# Reading a nanobody interface with NADH dehydrogenase, one side chain at a time

The target is NADH dehydrogenase from Thermotogae, possibly a single domain of it: MSKVKVEICVGTTCHIMGSYALVDTLESLPSWIKEKIDYKLSPCFDVCHGHMKPPIVKVEGQYYENMTPDDLKRVIMEILERGDKI

The starting binder is a nanobody: EVQLLESGGGEVQPGGSLRLSCAASGFTFSDYFMHWYRQAPGKQREWVSTINREGYTLYAESVKGRFTISRDNAKNTLYLQMSSLRAEDTAVYYCARTDTERPGSRVWGQGTLVTVKP

The predicted pose of the binder on its target:
Amino acid sequence: MSKVKVEICVGTTCHIMGSYALVDTLESLPSWIKEKIDYKLSPCFDVCHGHMKPPIVKVEGQYYENMTPDDLKRVIMEILERGDKI
Amino acid sequence: EVQLLESGGGEVQPGGSLRLSCAASGFTFSDYFMHWYRQAPGKQREWVSTINREGYTLYAESVKGRFTISRDNAKNTLYLQMSSLRAEDTAVYYCARTDTERPGSRVWGQGTLVTVKP
């Protein structure tokens, strides 16, 4: 089973709006989830300058706006639940 | 028919404790992740906690360290032990399972009201 791909925007606007709280969230995840995630920090996505509200996260190719730590946890969990019979 | 029935809600003072239960029927309980959500008046339903099939857990930041999710697969029952309750914890609490017929959706219980007095 391939890992869930997470990209966190750390551009200036997303940084001001709290992207590093999302990084802290990923680093603090329980090991049963953390081992299933592959994340990286990304410069601003094209959508960061459009209609979407920072902070922006891309999860499995899908963009999510106005993300909070709990939103990120929930989204990752939903993906794991759908794709897995752990 | 899948059914989820929450109980254990009530009125409690700040700093108090409550234990919520969710009786599940109509499906193989042990095969599913189980979740607690809550909805305060006038707010969107928010995720609280999840427990996977093996008993590993994840919590929302606002409840981490105060709430404990657990399951008893022999009794088809999900639990939420709530401690150090605060006014912001006042909400209707829902137990939830994945809706396998409608991806992205949940099967919900009816909810149980928890009121923490200011």

Residues are numbered sequentially along each chain, not by an antibody scheme. All structures and binding outcomes here are predictions from a computed assessment of the interface, not measurements.

The site is mostly helical. The target offers a hydrophobic patch made of Pro30, Trp32, Ile33, Met77 and Leu80, alongside the charged Asp70, Lys73, Arg74, Glu78, Glu81 and Asp84. The nanobody's CDR2 loop covers much of the patch, CDR1 and CDR3 meet at target Glu81, and the framework rests against target Lys73.

Each mutant is made from the running best and compared with it, beginning with the starting design.

## 1. What does phenylalanine do at position 52?

Prediction: Asn52Phe is a poorer predicted binder than the starting design.

In CDR2, Asn52 rests against target Trp32. Phenylalanine keeps that contact and reaches target Ile33, Met77 and Leu80 too. However, binder Thr57 loses its backbone hydrogen bond to target Trp32, and binder Leu58 leaves target Pro30 and Ile33. The ring may gain its contacts at its neighbors' expense, and Asn52 stays.

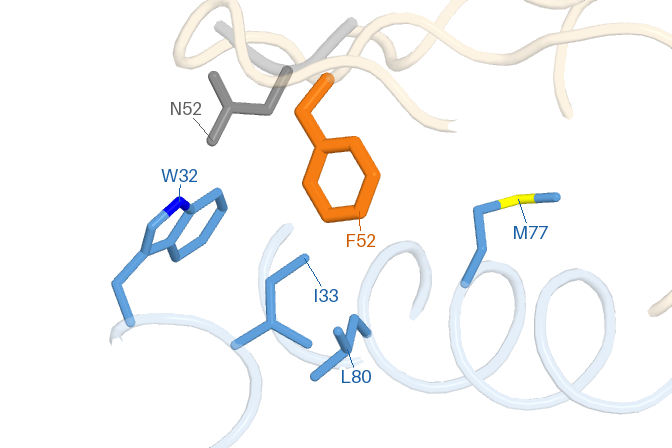
Asn52Phe with target Trp32, Ile33, Met77 and Leu80; close-ups show the old side chain in gray, the new in orange and target residues in blue. Each close-up shows one of several predicted models, with close polar atoms joined by dashes; the text counts only contacts that most of the models share.

## 2. How does tyrosine compare with histidine at position 35?

Prediction: His35Tyr is about level with the running best by the score.

Both side chains hydrogen-bond from CDR1 to target Glu81, and tyrosine also presses against it. Meanwhile, binder Arg106 switches its salt bridge from target Glu81 to Glu78. This looks like an even trade, and histidine is retained.

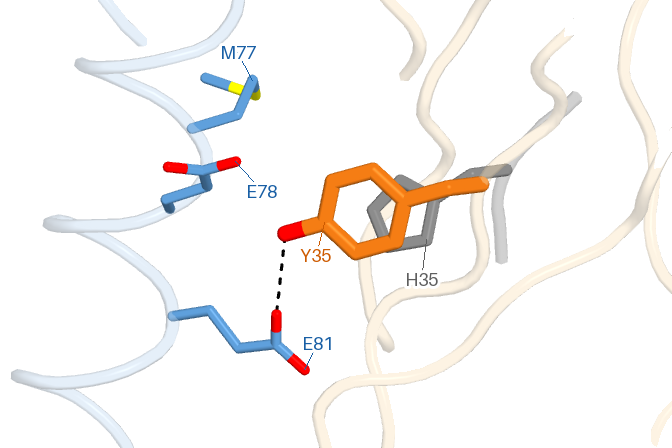
His35Tyr beside target Met77, Glu78 and Glu81.

## 3. What happens with serine at position 33?

Prediction: The calculation disfavors Phe33Ser.

The CDR1 phenylalanine lies across target Met77 and Glu81, whereas the small, polar serine touches only Glu81. Aromatic rings sit well against methionine, so losing that pairing is a plausible cost. New contacts from binder Thr98 and Pro103 apparently do not compensate, and the change is dropped.

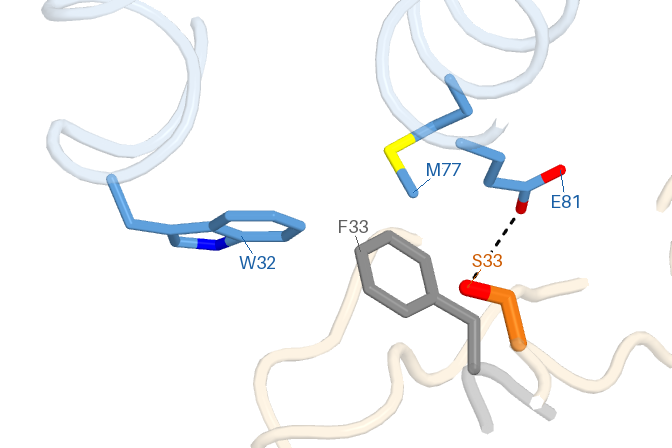
Phe33Ser with target Trp32, Met77 and Glu81.

## 4. How does isoleucine fare at position 52?

Prediction: With Asn52Ile, the nanobody is less likely to bind, by the model.

Isoleucine keeps asparagine's contact with target Trp32 and adds target Met77 and Ile86. As with phenylalanine, though, the backbone hydrogen bond between binder Thr57 and target Trp32 disappears. The repetition suggests that hydrophobic bulk here disturbs how CDR2 sits. Asn52 remains.

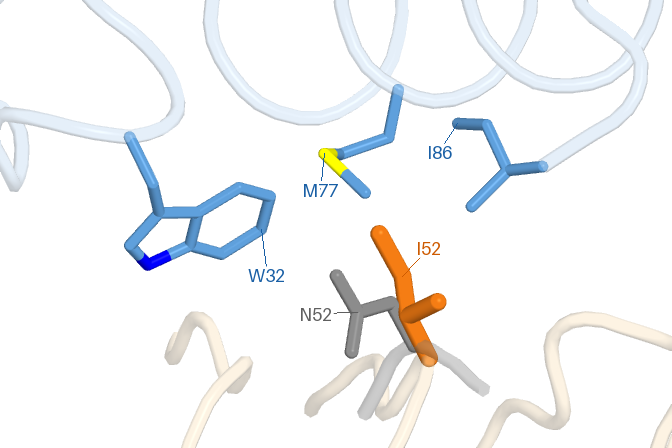
Asn52Ile near target Trp32, Met77 and Ile86.

## 5. Does the hydroxyl at position 56 matter?

Prediction: Tyr56Phe is expected to bind about as well as the running best.

This CDR2 change removes a hydroxyl and keeps the ring, which leans on target Trp32 either way. The hydroxyl seems to contribute little, and the running best is unchanged.

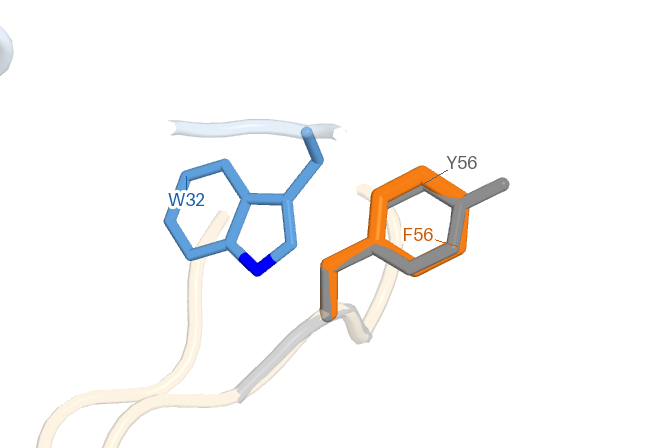
Tyr56Phe next to target Trp32.

## 6. What does tryptophan do at position 58?

Prediction: Leu58Trp is expected to be a far weaker binder.

Leu58, in CDR2, nestles among target Pro30, Ile33, Lys73 and Met77. Tryptophan touches all of these plus target Leu29, while binder Trp47 loses contact with target Arg74. The contacts alone hardly explain so large a drop, although the big indole ring may crowd a space that leucine already fills. Leucine stays.

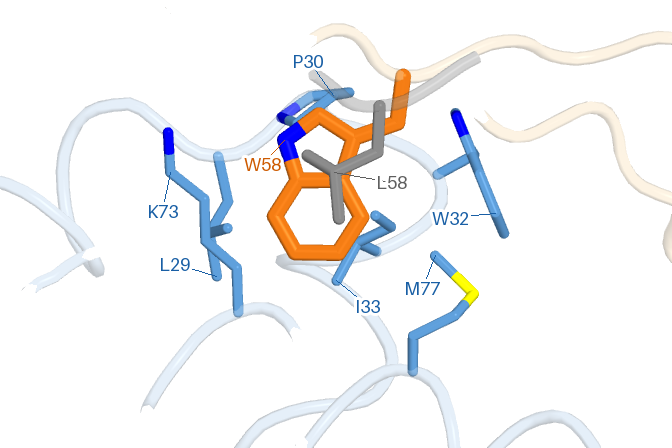
Leu58Trp among target Leu29, Pro30, Trp32, Ile33, Lys73 and Met77.

## 7. What if position 57 becomes valine?

Prediction: The calculation has no real preference between Thr57Val and the running best.

This CDR2 residue hydrogen-bonds to target Trp32 through the backbone, and the bond survives the swap of a hydroxyl for a methyl group. Binder Lys64 is no longer close to the similarly charged target Lys73, but no clear benefit follows. Threonine is kept.

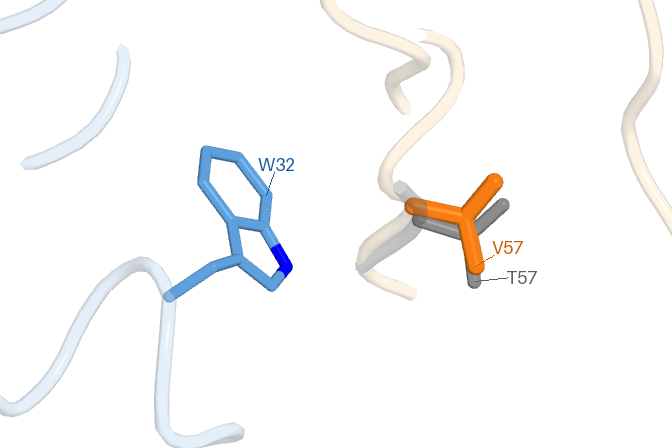
Thr57Val beside target Trp32.

## 8. Does the charge at position 106 matter?

Prediction: Arg106Asn is about as likely to bind as the running best, by the model.

The CDR3 arginine forms a salt bridge with target Glu81, while asparagine makes no lasting contact with the target. The bridge may be worth little because pairing charges means giving up favorable interactions with water. The change is not carried forward.

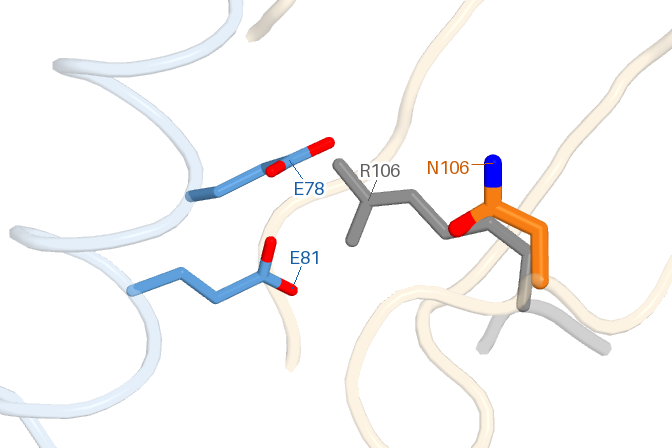
Arg106Asn with target Glu78 and Glu81.

## 9. How does tyrosine fare at position 57?

Prediction: By the score, Thr57Tyr roughly ties with the running best.

The backbone hydrogen bond to target Trp32 persists, and binder Phe33 and Leu58 pick up target Leu80 and Leu29, respectively. Since threonine, valine and tyrosine fare alike, the backbone probably matters more here than the side chain. The starting design remains the running best.

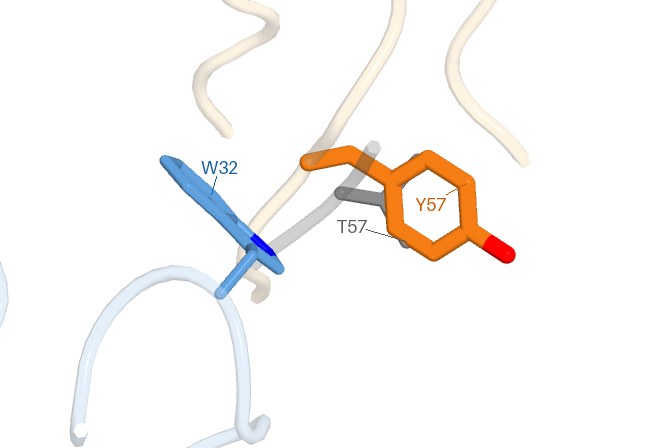
Thr57Tyr next to target Trp32.

## 10. What happens with tryptophan at position 52?

Prediction: Asn52Trp is strongly disfavored by the calculation.

Asparagine sits against target Trp32, but this mutant cannot be placed reliably on the target, so there are no new contacts to interpret. The result fits the idea that this position tolerates hydrophobic bulk poorly, and Asn52 is kept.

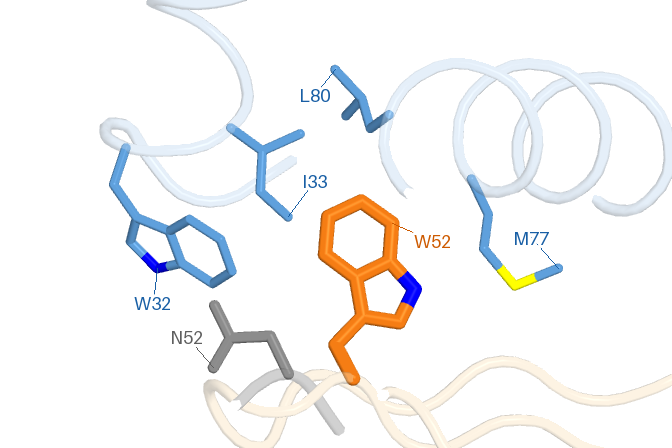
Asn52Trp with target Trp32, Ile33, Met77 and Leu80.

## 11. What does glutamine do at position 56?

Prediction: Tyr56Gln is a better predicted binder and becomes the running best.

Glutamine lies against target Trp32 just as tyrosine does, so the contacts do not explain the gain. Given that phenylalanine makes little difference, one possibility is that a flexible, polar side chain suits this spot better than either rigid ring.

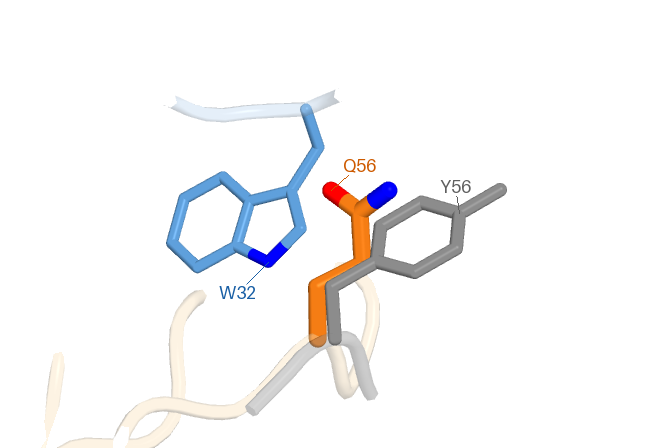
Tyr56Gln beside target Trp32.

## 12. How does asparagine at position 106 combine with Gln56?

Prediction: Arg106Asn is again neither favored nor disfavored by the calculation.

In the new running best, binder Arg106 forms salt bridges with both target Glu78 and Glu81. Asparagine gives these up at no clear cost, which strengthens the inference that they add little. Arginine stays.

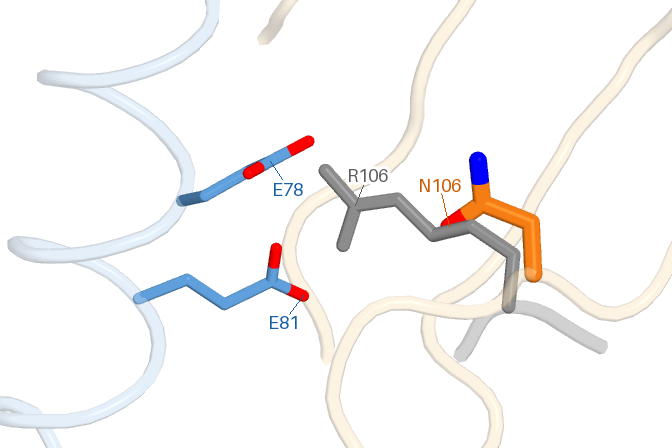
Arg106Asn near target Glu78 and Glu81.

## 13. How does isoleucine compare with leucine at position 58?

Prediction: Leu58Ile leaves predicted binding about the same.

Isoleucine has leucine's size with a different branch point, and it meets the same target residues: Pro30, Ile33, Lys73 and Met77. This hydrophobic surface appears to accept either shape. The running best keeps leucine.

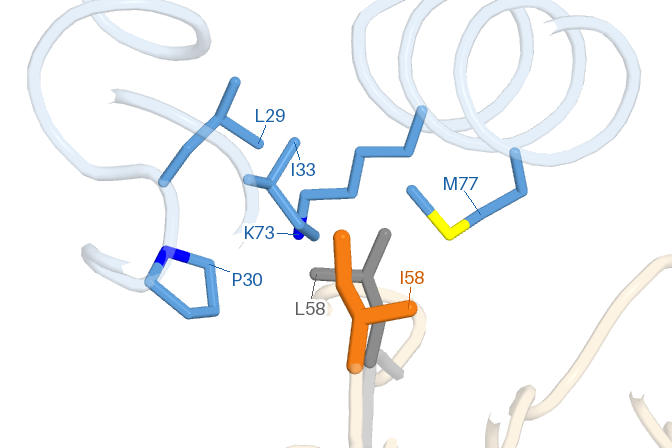
Leu58Ile among target Leu29, Pro30, Ile33, Lys73 and Met77.

## 14. What if position 33 becomes methionine?

Prediction: Phe33Met is inferior by the score.

In the running best, binder Phe33 touches target Asp84 as well as Met77 and Glu81. Methionine holds on to the latter pair but loses Asp84, as does binder Arg53. Together with the serine result, this suggests that hydrophobicity alone is not enough and that a broad, flat ring matters. The change is discarded.

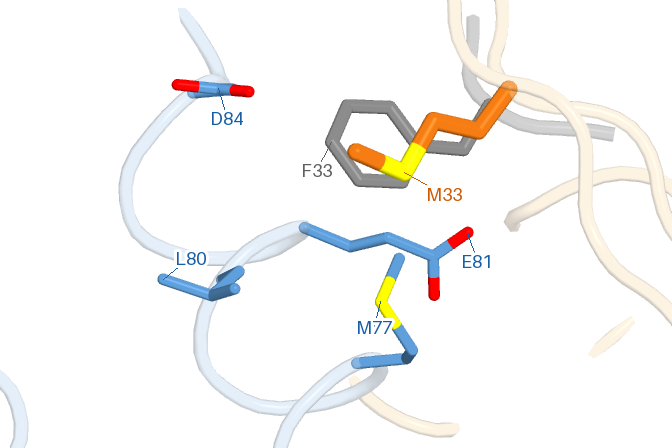
Phe33Met with target Met77, Leu80, Glu81 and Asp84.

## 15. How does valine fare at position 58?

Prediction: The model puts Leu58Val on a par with the running best.

The shorter valine still touches target Pro30, Ile33 and Met77, and it exchanges target Lys73 for Trp32. The position seems to tolerate slight trimming much better than the bulk of tryptophan. Leucine again stays.

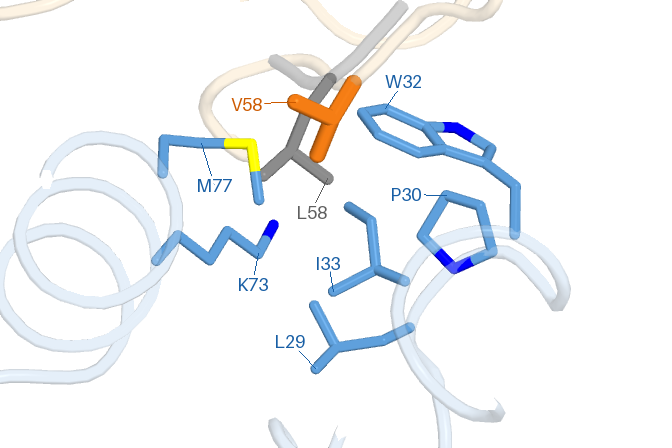
Leu58Val among target Leu29, Pro30, Trp32, Ile33, Lys73 and Met77.

## 16. What does arginine do at position 98?

Prediction: Thr98Arg is more likely to bind, by the model, and joins Gln56 in the running best.

In CDR3, threonine hydrogen-bonds to target Glu81. Arginine instead lies against that glutamate, and binder Arg53 loses its contact with target Asp84. A positive charge may suit this acidic stretch, but Arg98 forms no modeled salt bridge, so the explanation is tentative.

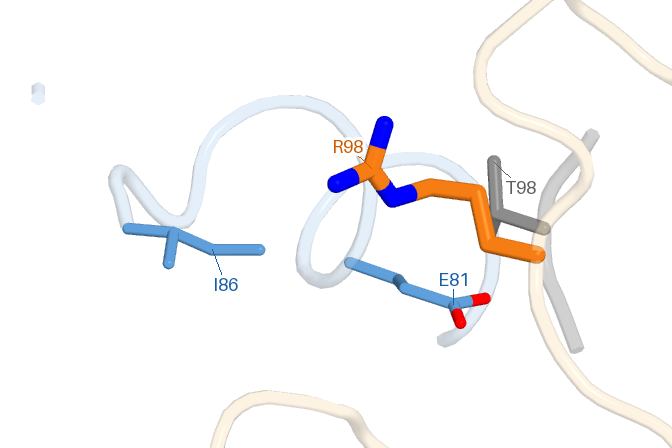
Thr98Arg with target Glu81 and Ile86.

## 17. What happens with tryptophan at position 33?

Prediction: Phe33Trp is expected to be a stronger binder and is carried forward.

Tryptophan keeps phenylalanine's contacts with target Met77, Glu81 and Asp84 and extends to target Trp32 and Leu80. It also hydrogen-bonds to Asp84, plausibly through the ring NH that phenylalanine lacks. Binder His35 and Trp47 now touch target Met77 too. Wider coverage and the added bond probably both help.

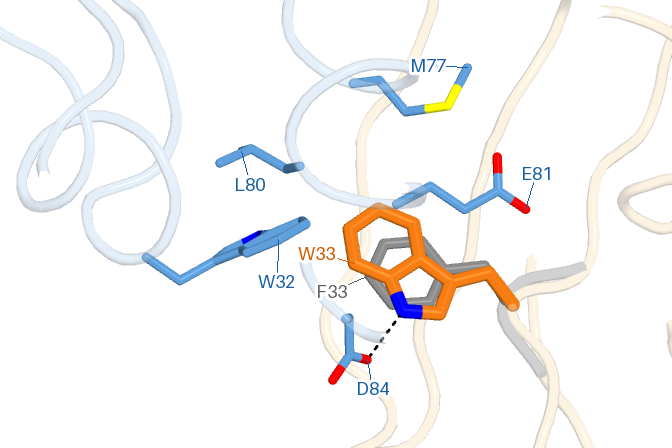
Phe33Trp with target Trp32, Met77, Leu80, Glu81 and Asp84.

## What does this target want from a binder?

The best design overall combines Phe33Trp, Tyr56Gln and Thr98Arg, and is a far better predicted binder than the start: EVQLLESGGGEVQPGGSLRLSCAASGFTFSDYWMHWYRQAPGKQREWVSTINREGQTLYAESVKGRFTISRDNAKNTLYLQMSSLRAEDTAVYYCARRDTERPGSRVWGQGTLVTVKP

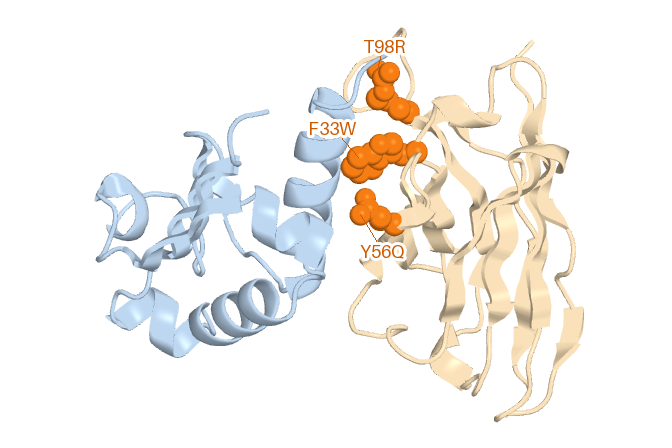
The whole final complex, with the target in pale blue, the binder in pale orange and the side chains that differ from the start as orange spheres.

In this confidently modeled interface, CDR1 and CDR2 cover the patch around target Trp32 and Met77, while binder His35, Arg98 and Arg106 gather at target Glu81. In the framework, Trp47 rests on target Lys73, Arg74 and Met77, and Glu61 forms a salt bridge with that lysine, although no mutant tests these framework positions.

The predictions favor a large aromatic side chain at binder position 33, with tryptophan ahead of phenylalanine and both serine and methionine behind. They favor compact, polar asparagine at 52, glutamine over the tested rings at 56, a modest aliphatic side chain at 58 and arginine over threonine at 98. Positions 35 and 106 accept the alternatives tried, as does 57, where the backbone hydrogen bond persists with each side chain.

The calculations argue against hydrophobic bulk at binder position 52, tryptophan at 58 and removing the ring at 33. A side chain that touches more of this target can still make a poorer predicted binder, particularly when its neighbors lose their own hold.